# Fitting a nanobody to a bacterial magnesium transporter

The site on this bacterial magnesium transporter poses a mixed chemical problem. Its short helices and loops place leucines and valines beside aspartates and glutamates, so a binder must cover greasy surface while accommodating negative charges that are costly to strip of water.

Target sequence, possibly one domain of the protein: MPTHRSPEDLPVAALVAPDILALLEESPTDIAAETEELHPADLADVVELLPPERVPLFLTALPRDRAADVLRIVPVG

Starting nanobody: DVQLQESGGGSVQAGGSLTLSCTASGLGSRINIMGWYRQAPGKERELIATISRAGATEYKDSVQGRFIITRDNTGDNTKSTVTLQMNRLKPEDTAVYYCNTVTLSYGQVTWGQGTRVTVSS

The two are predicted to dock like this:
Amino acid sequence: MPTHRSPEDLPVAALVAPDILALLEESPTDIAAETEELHPADLADVVELLPPERVPLFLTALPRDRAADVLRIVPVG
Amino acid sequence: DVQLQESGGGSVQAGGSLTLSCTASGLGSRINIMGWYRQAPGKERELIATISRAGATEYKDSVQGRFIITRDNTGDNTKSTVTLQMNRLKPEDTAVYYCNTVTLSYGQVTWGQGTRVTVSS
């Protein structure tokens, strides 16, 4: 698990997932820049909240190394 | 850098209401979380309410049901106005109230002057 996250108990992914989903629909090419300040662990939590059909688009919209970091965190199964 | 200015504080009797306002500028991303913090004398600053740009909220248990955070993002993407409606105020709500971004990974945190709320019995 990553050693750094947002303040304890704050559900960052739940707070920003609607913004991310809207951005995926409006302008997926903006995802990389607009999520740059979010921790990979929070992005992994977002992956678990998104509709499954939107997950490939979200991951593809991230820079390759960021997407890889997120995938290492996402629980298998 | 993010610039923050709080206003709306004052003195009220227990059971009263106040509305705090925060103007934020210099926001670097469309996807951000804004929050209200408070600091009572001799205590640590605590985060009590948060709001995302889309309007998703979270509250600390001590204020849940009494405080309402709202956010207006009209205009420039680098700016927001964040409001805290405080109802059924209690003496333990007495504090200086601050707004700020909720920093996720890094970034300089610059606090505004805050706005004082005093709730008397």
């Amino acid at each position: 698990m990553p050693t750094h996250r947002s303040p304890e108990d704050l559900p960052v992914a739940a707070l920003v997932a609607p913004d991310i989903l809207a951005l995926l629909e409006e302008s997926p090419t903006d995802i990389a820049a607009e999520t740059e300040e979010l921790h990979p662990a929070d992005l992994a939590d977002v992956v678990e909240l998104l509709p499954p059909e939107r997950v490939p688009l979200f991951l593809t919209a991230l820079p390759r190394d960021r997407a890889a970091d997120v995938l290492r965190i996402v629980p298998v199964g | 850098d993010v610039q923050l200015q709080e206003s709306g504080g004052g003195s009220v009797q227990a059971g009263g209401s106040l509305t705090l306002s925060c103007t934020a500028s210099g926001l670097g991303s469309r996807i951000n979380i804004m929050g209200w913090y408070r600091q009572a004398p001799g205590k640590e600053r605590e985060l009590i309410a948060t709001i995302s740009r889309a309007g998703a909220t979270e509250y600390k248990d001590s204020v849940q049901g009494r405080f309402i955070i709202t956010r207006d993002n009209t205009g420039d993407n680098t700016k927001s106005t964040v409001t805290l409606q405080m109802n059924r105020l209690k003496p333990e709500d007495t504090a200086v109230y601050y707004c700020n971004t909720v920093t996720l990974s890094y970034g300089q945190v610059t606090w505004g002057q805050g706005t004082r709320v005093t709730v008397s019995s």

All structures here come from a model, and all effects on binding are computed from those structures, not measured. Numbering runs sequentially along each chain, without an antibody scheme. Each variant is built on and compared with the reference, the best design so far. Changes are always in the nanobody, whose binding loops are CDR1, CDR2 and CDR3.

## The CDR2 flank and neighboring loops

Problem: What does E58Y, in CDR2, do to the starting design?

Solution: Predicted stability is about unchanged, and the reference stays. Glu58 lies against the target's Pro11 and Leu15. Tyrosine also reaches Leu10, without evident benefit.

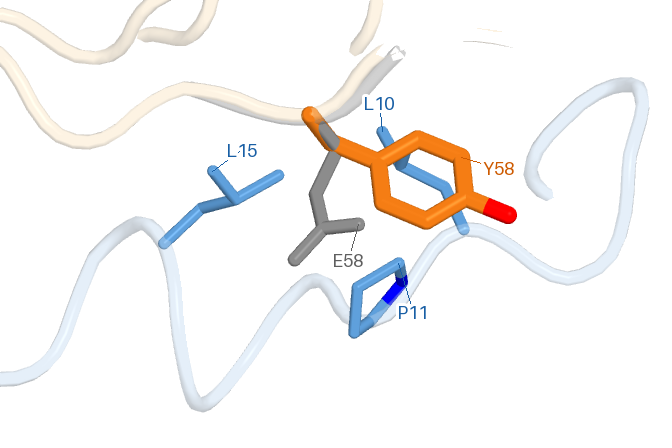
E58Y beside the target's Leu10, Pro11 and Leu15, with the old side chain gray, the new one orange and target residues blue. Throughout, dashed lines are the polar contacts of just the one model drawn; the text counts only contacts that most of the models share.

Problem: What happens with R30V in CDR1, A54M in CDR2 and Y106T in CDR3?

Solution: The trio is predicted to stabilize the complex and becomes the reference. Val30 gives up arginine's salt bridge to the target's Asp30 but meets Leu23. Met54 adds contact with the target's Pro18 and Ala22, while Thr106 largely withdraws from Glu37. The nanobody shifts, bringing its Leu104 against the target's Val16 and rearranging backbone hydrogen bonds. Extra nonpolar burial may help, but no single change can be credited.

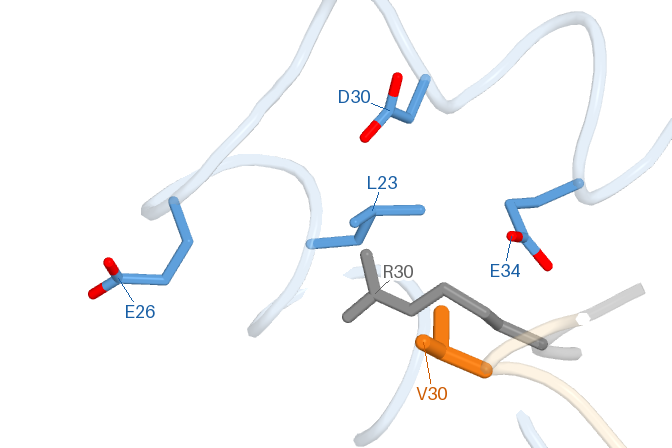
R30V with the target's Leu23, Glu26, Asp30 and Glu34.

## CDR3 and the acidic stretch

Problem: How does S105H, in CDR3, fare?

Solution: It is predicted to destabilize the complex. Ser105 rests against the target's Glu34, sharing a backbone-to-backbone hydrogen bond. Histidine loses both interactions and contacts Ala33 instead, suggesting that its ring displaces the loop.

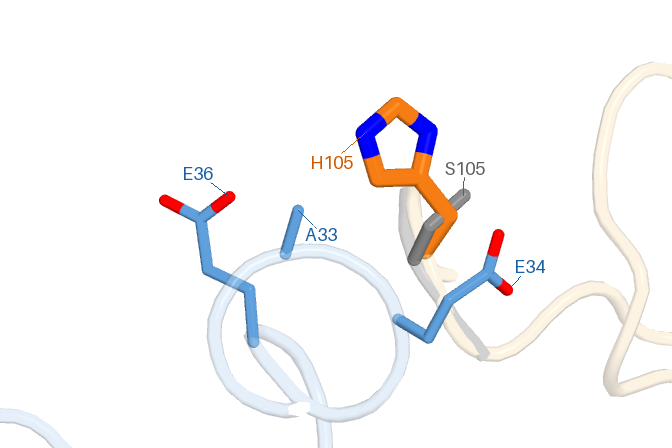
S105H near the target's Ala33, Glu34 and Glu36.

Problem: What follows from L104P and S105T in the same loop?

Solution: The pair is predicted to destabilize the complex greatly, and the model finds no reliable binding arrangement. Leu104 normally contacts the target's Val16 and Leu38 and hydrogen-bonds to Glu37, backbone to backbone. Proline lacks an amide hydrogen and threonine branches near the backbone, so either could disturb the loop.

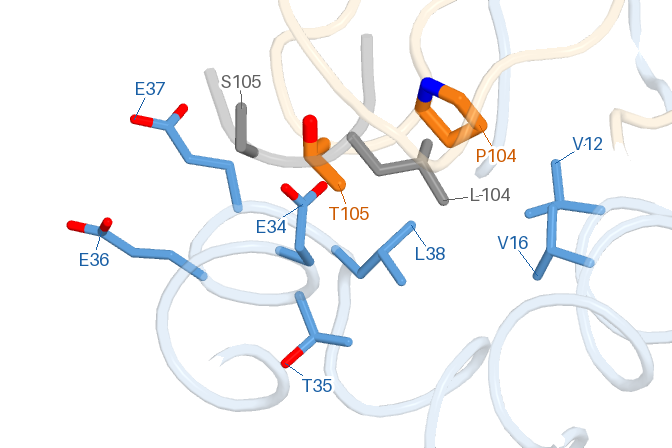
L104P and S105T with the target's Val16, Glu34, Glu37 and Leu38.

Problem: What about L104Y with S52D and R53N in CDR2?

Solution: A large destabilization is predicted, again without a trustworthy placement. Ser52 hydrogen-bonds to the target's Leu15 backbone and Asp19, and the Arg53 backbone also bonds to Asp19. Asp52 might repel that carboxylate, or Tyr104 might crowd leucine's place; the causes cannot be separated.

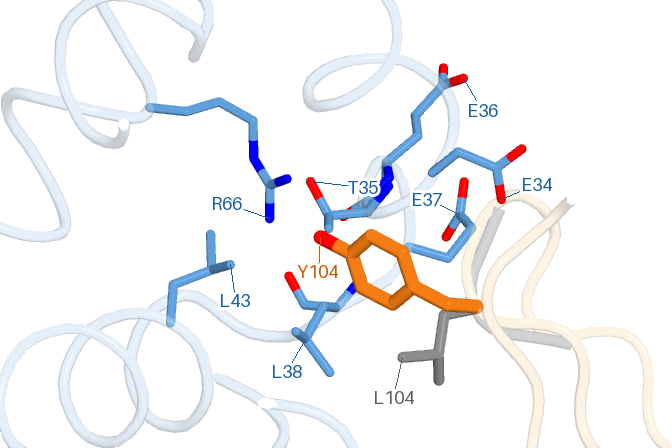
L104Y, with the variant laid onto the reference pose, near the target's Glu34, Glu37 and Leu38.

Problem: How does S105I compare with serine?

Solution: Isoleucine is predicted to destabilize the complex. It touches the target's Ala33 and Glu34 but forfeits the backbone bond, and the nanobody's Ser29 also loses its hydrogen bond to Glu34. Nonpolar contact seems a poor replacement.

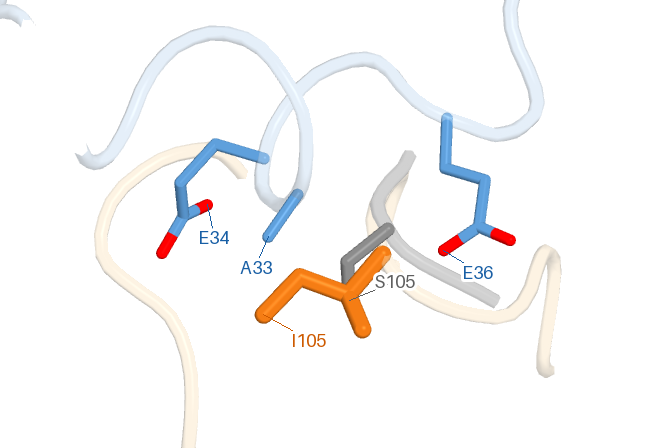
S105I beside the target's Ala33, Glu34 and Glu36.

Problem: And S105N, together with T57R and E58K in CDR2?

Solution: Predicted stability holds level, so the reference stays. Asn105 preserves serine's backbone bond and contact with the target's Glu34. Arg57, like threonine, only grazes the target's Leu15, while Lys58 keeps Pro11 but lets go of Leu15. Neither new positive charge finds an acidic partner.

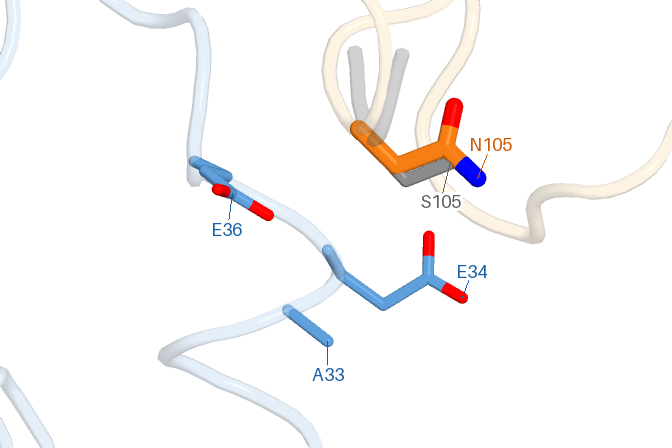
S105N beside the target's Ala33, Glu34 and Glu36.

## CDR1 and CDR2 along the helices

Problem: What do I33G in CDR1 and G107A in CDR3 do?

Solution: Together they are predicted to destabilize the complex. Ile33 covers the target's Val12, Leu15 and Val16. Gly33 instead makes backbone hydrogen bonds to Leu15 and Asp19, and the nanobody moves, losing CDR1 bonds to Glu34. Position 107 remains marginal to the interface, so lost hydrophobic cover is the likelier cause.

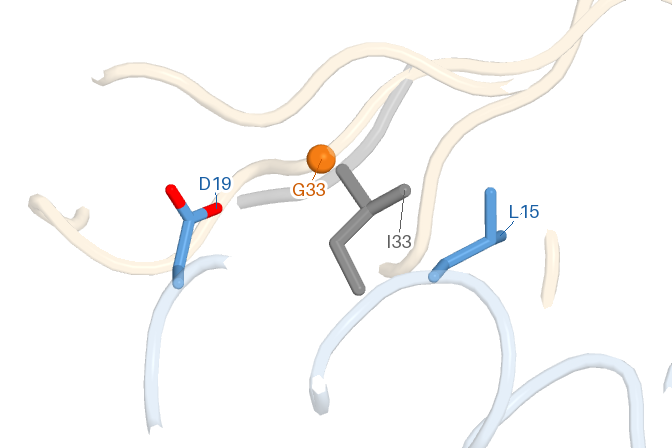
I33G near the target's Leu15 and Asp19, with the old binder laid onto the new pose.

Problem: What is the effect of S52G in CDR2?

Solution: This change is predicted to stabilize the complex, and it is carried forward. Serine's hydrogen bonds to the target's Leu15 and Asp19 disappear, leaving only faint contact. The contacts do not explain the gain, though glycine may relieve crowding or backbone strain.

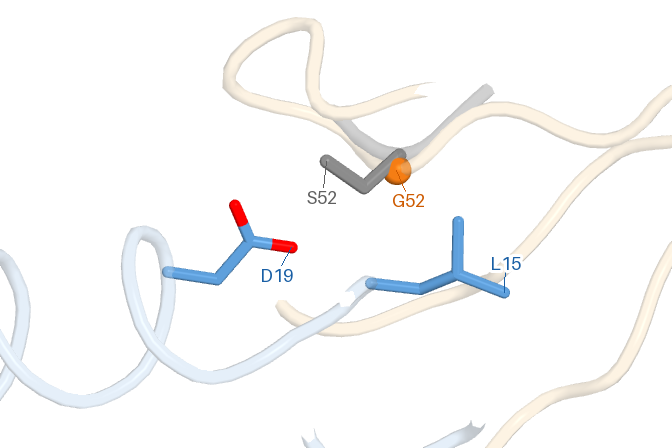
S52G beside the target's Leu15 and Asp19.

Problem: How does V30K in CDR1 fare with T50S in CDR2?

Solution: The pair is predicted to stabilize the complex and gives the new reference. Lys30 restores a salt bridge to the target's Asp30 and keeps the backbone bond to Glu34. Ser50 releases the target's Leu10 but retains Leu15, and the nanobody's Ile31 gains Leu23. Charge pairing plausibly contributes, although it is not tested alone.

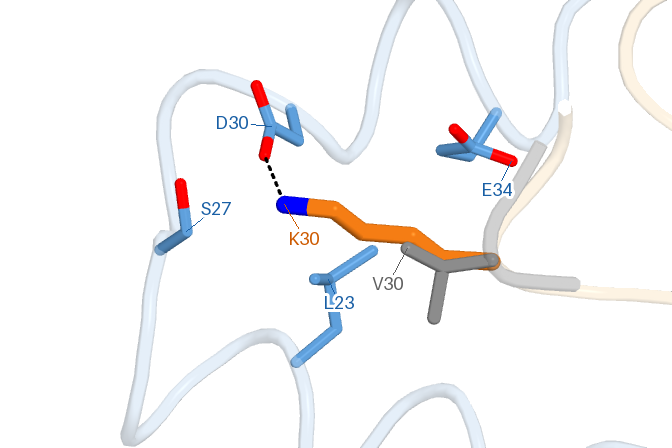
V30K with the target's Leu23, Ser27, Asp30 and Glu34.

## Contacts across the three loops

Problem: What comes of M54A in CDR2 and L104I in CDR3?

Solution: Predicted stability stays similar, and neither change is kept. Ala54 retains the target's Pro18 and the backbone bond to Asp19 but no longer reaches Ala22. Ile104 still covers Val16 and Leu38 without the bond to Glu37, which therefore looks dispensable.

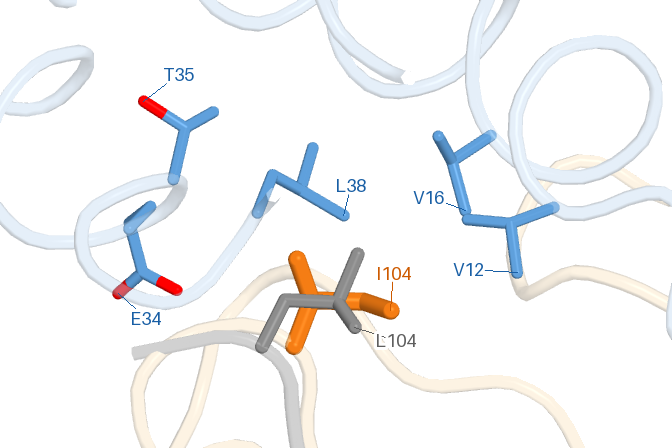
L104I with the target's Val12, Val16 and Leu38.

Problem: What about I31F in CDR1 with S105D and T106N in CDR3?

Solution: These are predicted to destabilize the complex severely. Phe31 gains the target's Ile20 and Thr35 but loses Val16 and its backbone bond to Glu34. Asp105 puts negative charge beside Glu34 and loses its own backbone bond, while Asn106 stays peripheral. Backbone bonds from the nanobody's Lys30, Arg53 and Leu104 vanish too. Bulk and repulsion may both contribute.

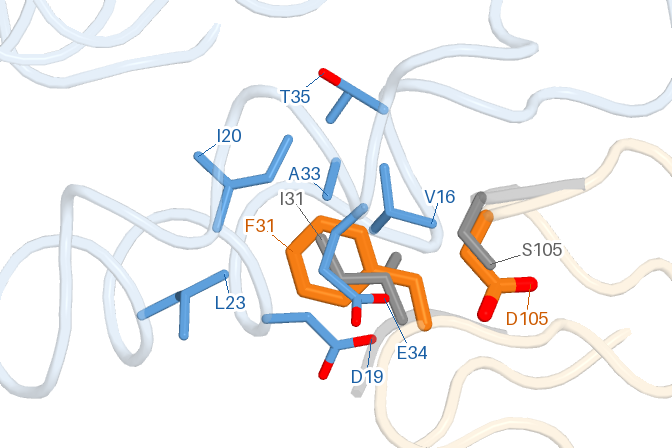
I31F and S105D with the target's Val16, Asp19, Ile20, Leu23 and Glu34.

Problem: What if S29G, in CDR1, joins M54A and L104I?

Solution: The prediction is essentially level with the reference, which stays. Position 29 only skims the target's Glu34 either way. Ala54 and Ile104 behave as before, and the nanobody's Arg53 loses its backbone bond to Asp19 without obvious cost.

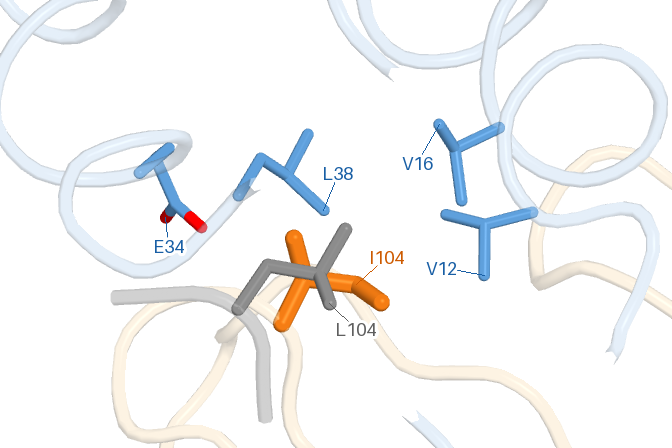
L104I with the target's Val12, Val16, Glu34 and Leu38.

Problem: How does CDR3 respond to V102H, S105M and G107H?

Solution: The combination is predicted to destabilize the complex. His102 remains marginal, and His107 gains contact with the target's Glu37. Met105 touches Ala33 and Glu34 but loses the backbone bond, echoing isoleucine and making it the leading suspect.

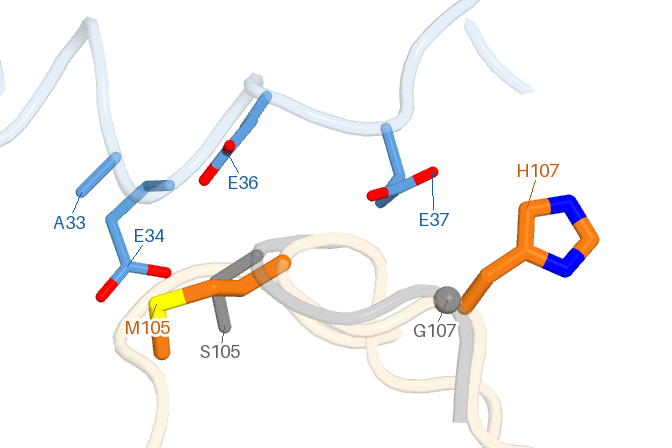
S105M and G107H near the target's Ala33, Glu34, Glu36 and Glu37.

Problem: What does V102L do alone?

Solution: It is predicted to be neutral and is not kept. Valine brushes the target's Ser6 and Leu10, and leucine only Leu10, so little seems at stake.

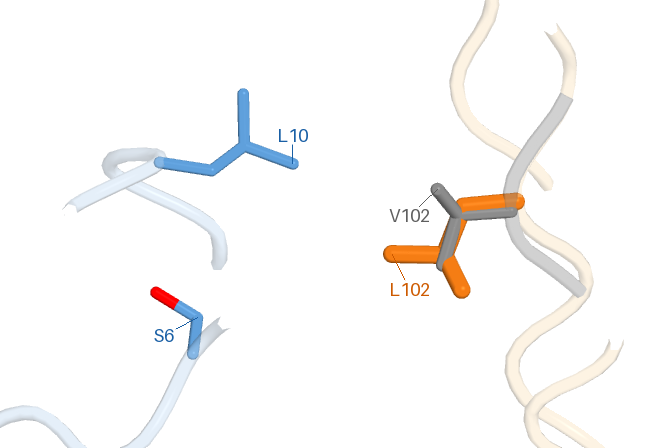
V102L near the target's Ser6 and Leu10.

## CDR1 and the hydrophobic patch

Problem: What happens with I33L?

Solution: The change is predicted to destabilize the complex. Ile33 now spans the target's Leu10, Val12, Leu15 and Val16, whereas leucine keeps only Leu15 and Val16. Since the side chains are isomers, shape appears to matter beyond hydrophobicity.

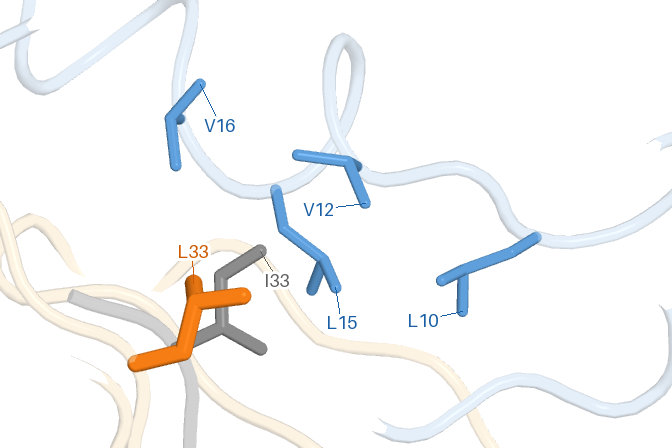
I33L with the target's Leu10, Val12, Leu15 and Val16.

Problem: What about I31T and I33R, with S105G in CDR3?

Solution: This variant is predicted to destabilize the complex sharply, and no dependable bound structure emerges. Both isoleucines normally cover the target's Val16 and nearby nonpolar residues. Polar or charged replacements probably suit that surface poorly, and glycine may loosen CDR3.

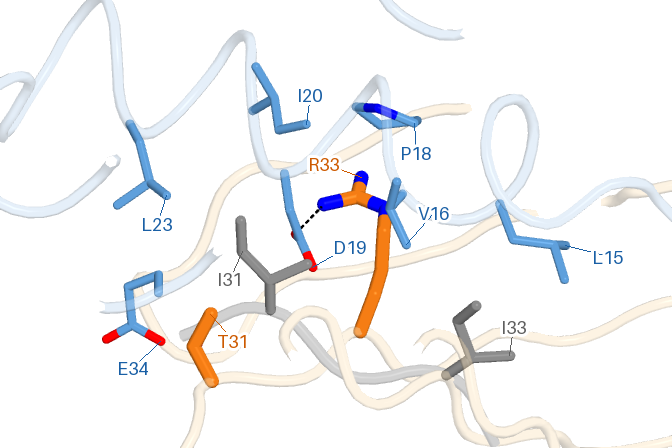
I31T and I33R with the target's Leu15, Val16, Asp19 and Leu23.

Problem: How does G28R, in CDR1, fare?

Solution: Predicted stability hardly moves, and the reference stands. Neither residue makes lasting contact with the target, so the added charge apparently goes unused.

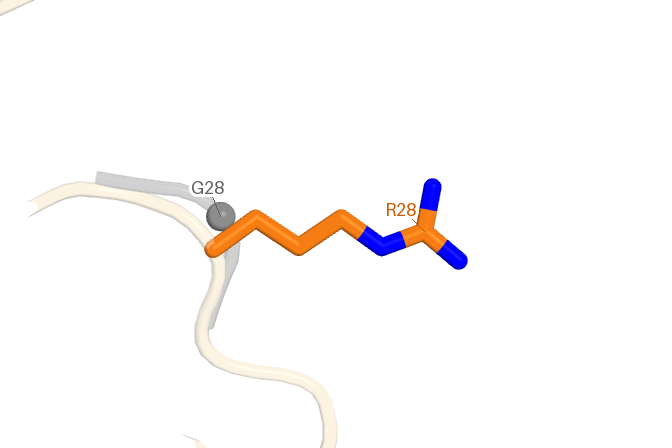
G28R, with no target residue close enough to be drawn.

## What this target wants

The best design carries R30K, T50S, S52G, A54M and Y106T relative to the start. It is predicted to form a far more stable complex, with a confidently modelled interface.

Final nanobody: DVQLQESGGGSVQAGGSLTLSCTASGLGSKINIMGWYRQAPGKERELIASIGRMGATEYKDSVQGRFIITRDNTGDNTKSTVTLQMNRLKPEDTAVYYCNTVTLSTGQVTWGQGTRVTVSS

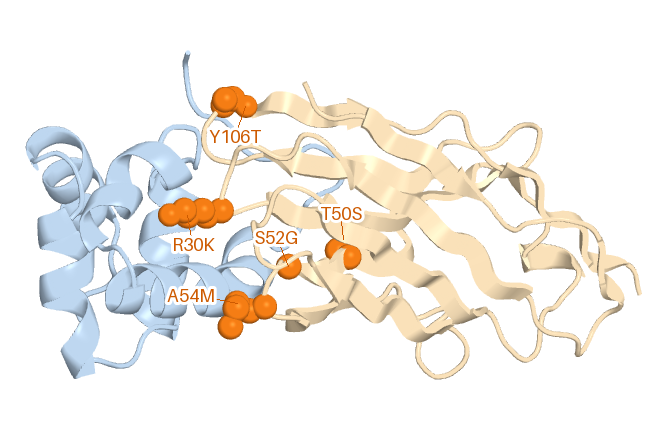
The whole final complex, with the target pale blue, the binder pale orange and side chains that differ from the start as orange spheres.

The predictions favor an aliphatic center: the nanobody's Ile33 over the target's Leu10, Val12, Leu15 and Val16, Ile31 between Val16 and Leu23, and leucine or isoleucine at 104 against Val16 and Leu38. Around it, they favor glycine at 52 and a compact, uncharged polar residue at 105, serine or asparagine, that keeps the backbone bond to the target's Glu34. Lysine at 30 pairs with the target's Asp30, though its separate contribution is unknown. Nanobody positions 28, 29, 54, 57, 58 and 102 appear more forgiving.

The predictions argue against reshaping Ile33 or putting bulky side chains at 105. Less certainly, because these changes come in combinations, they disfavor polar or aromatic replacements in the aliphatic center, proline at 104, and aspartate facing the target's Asp19 or Glu34.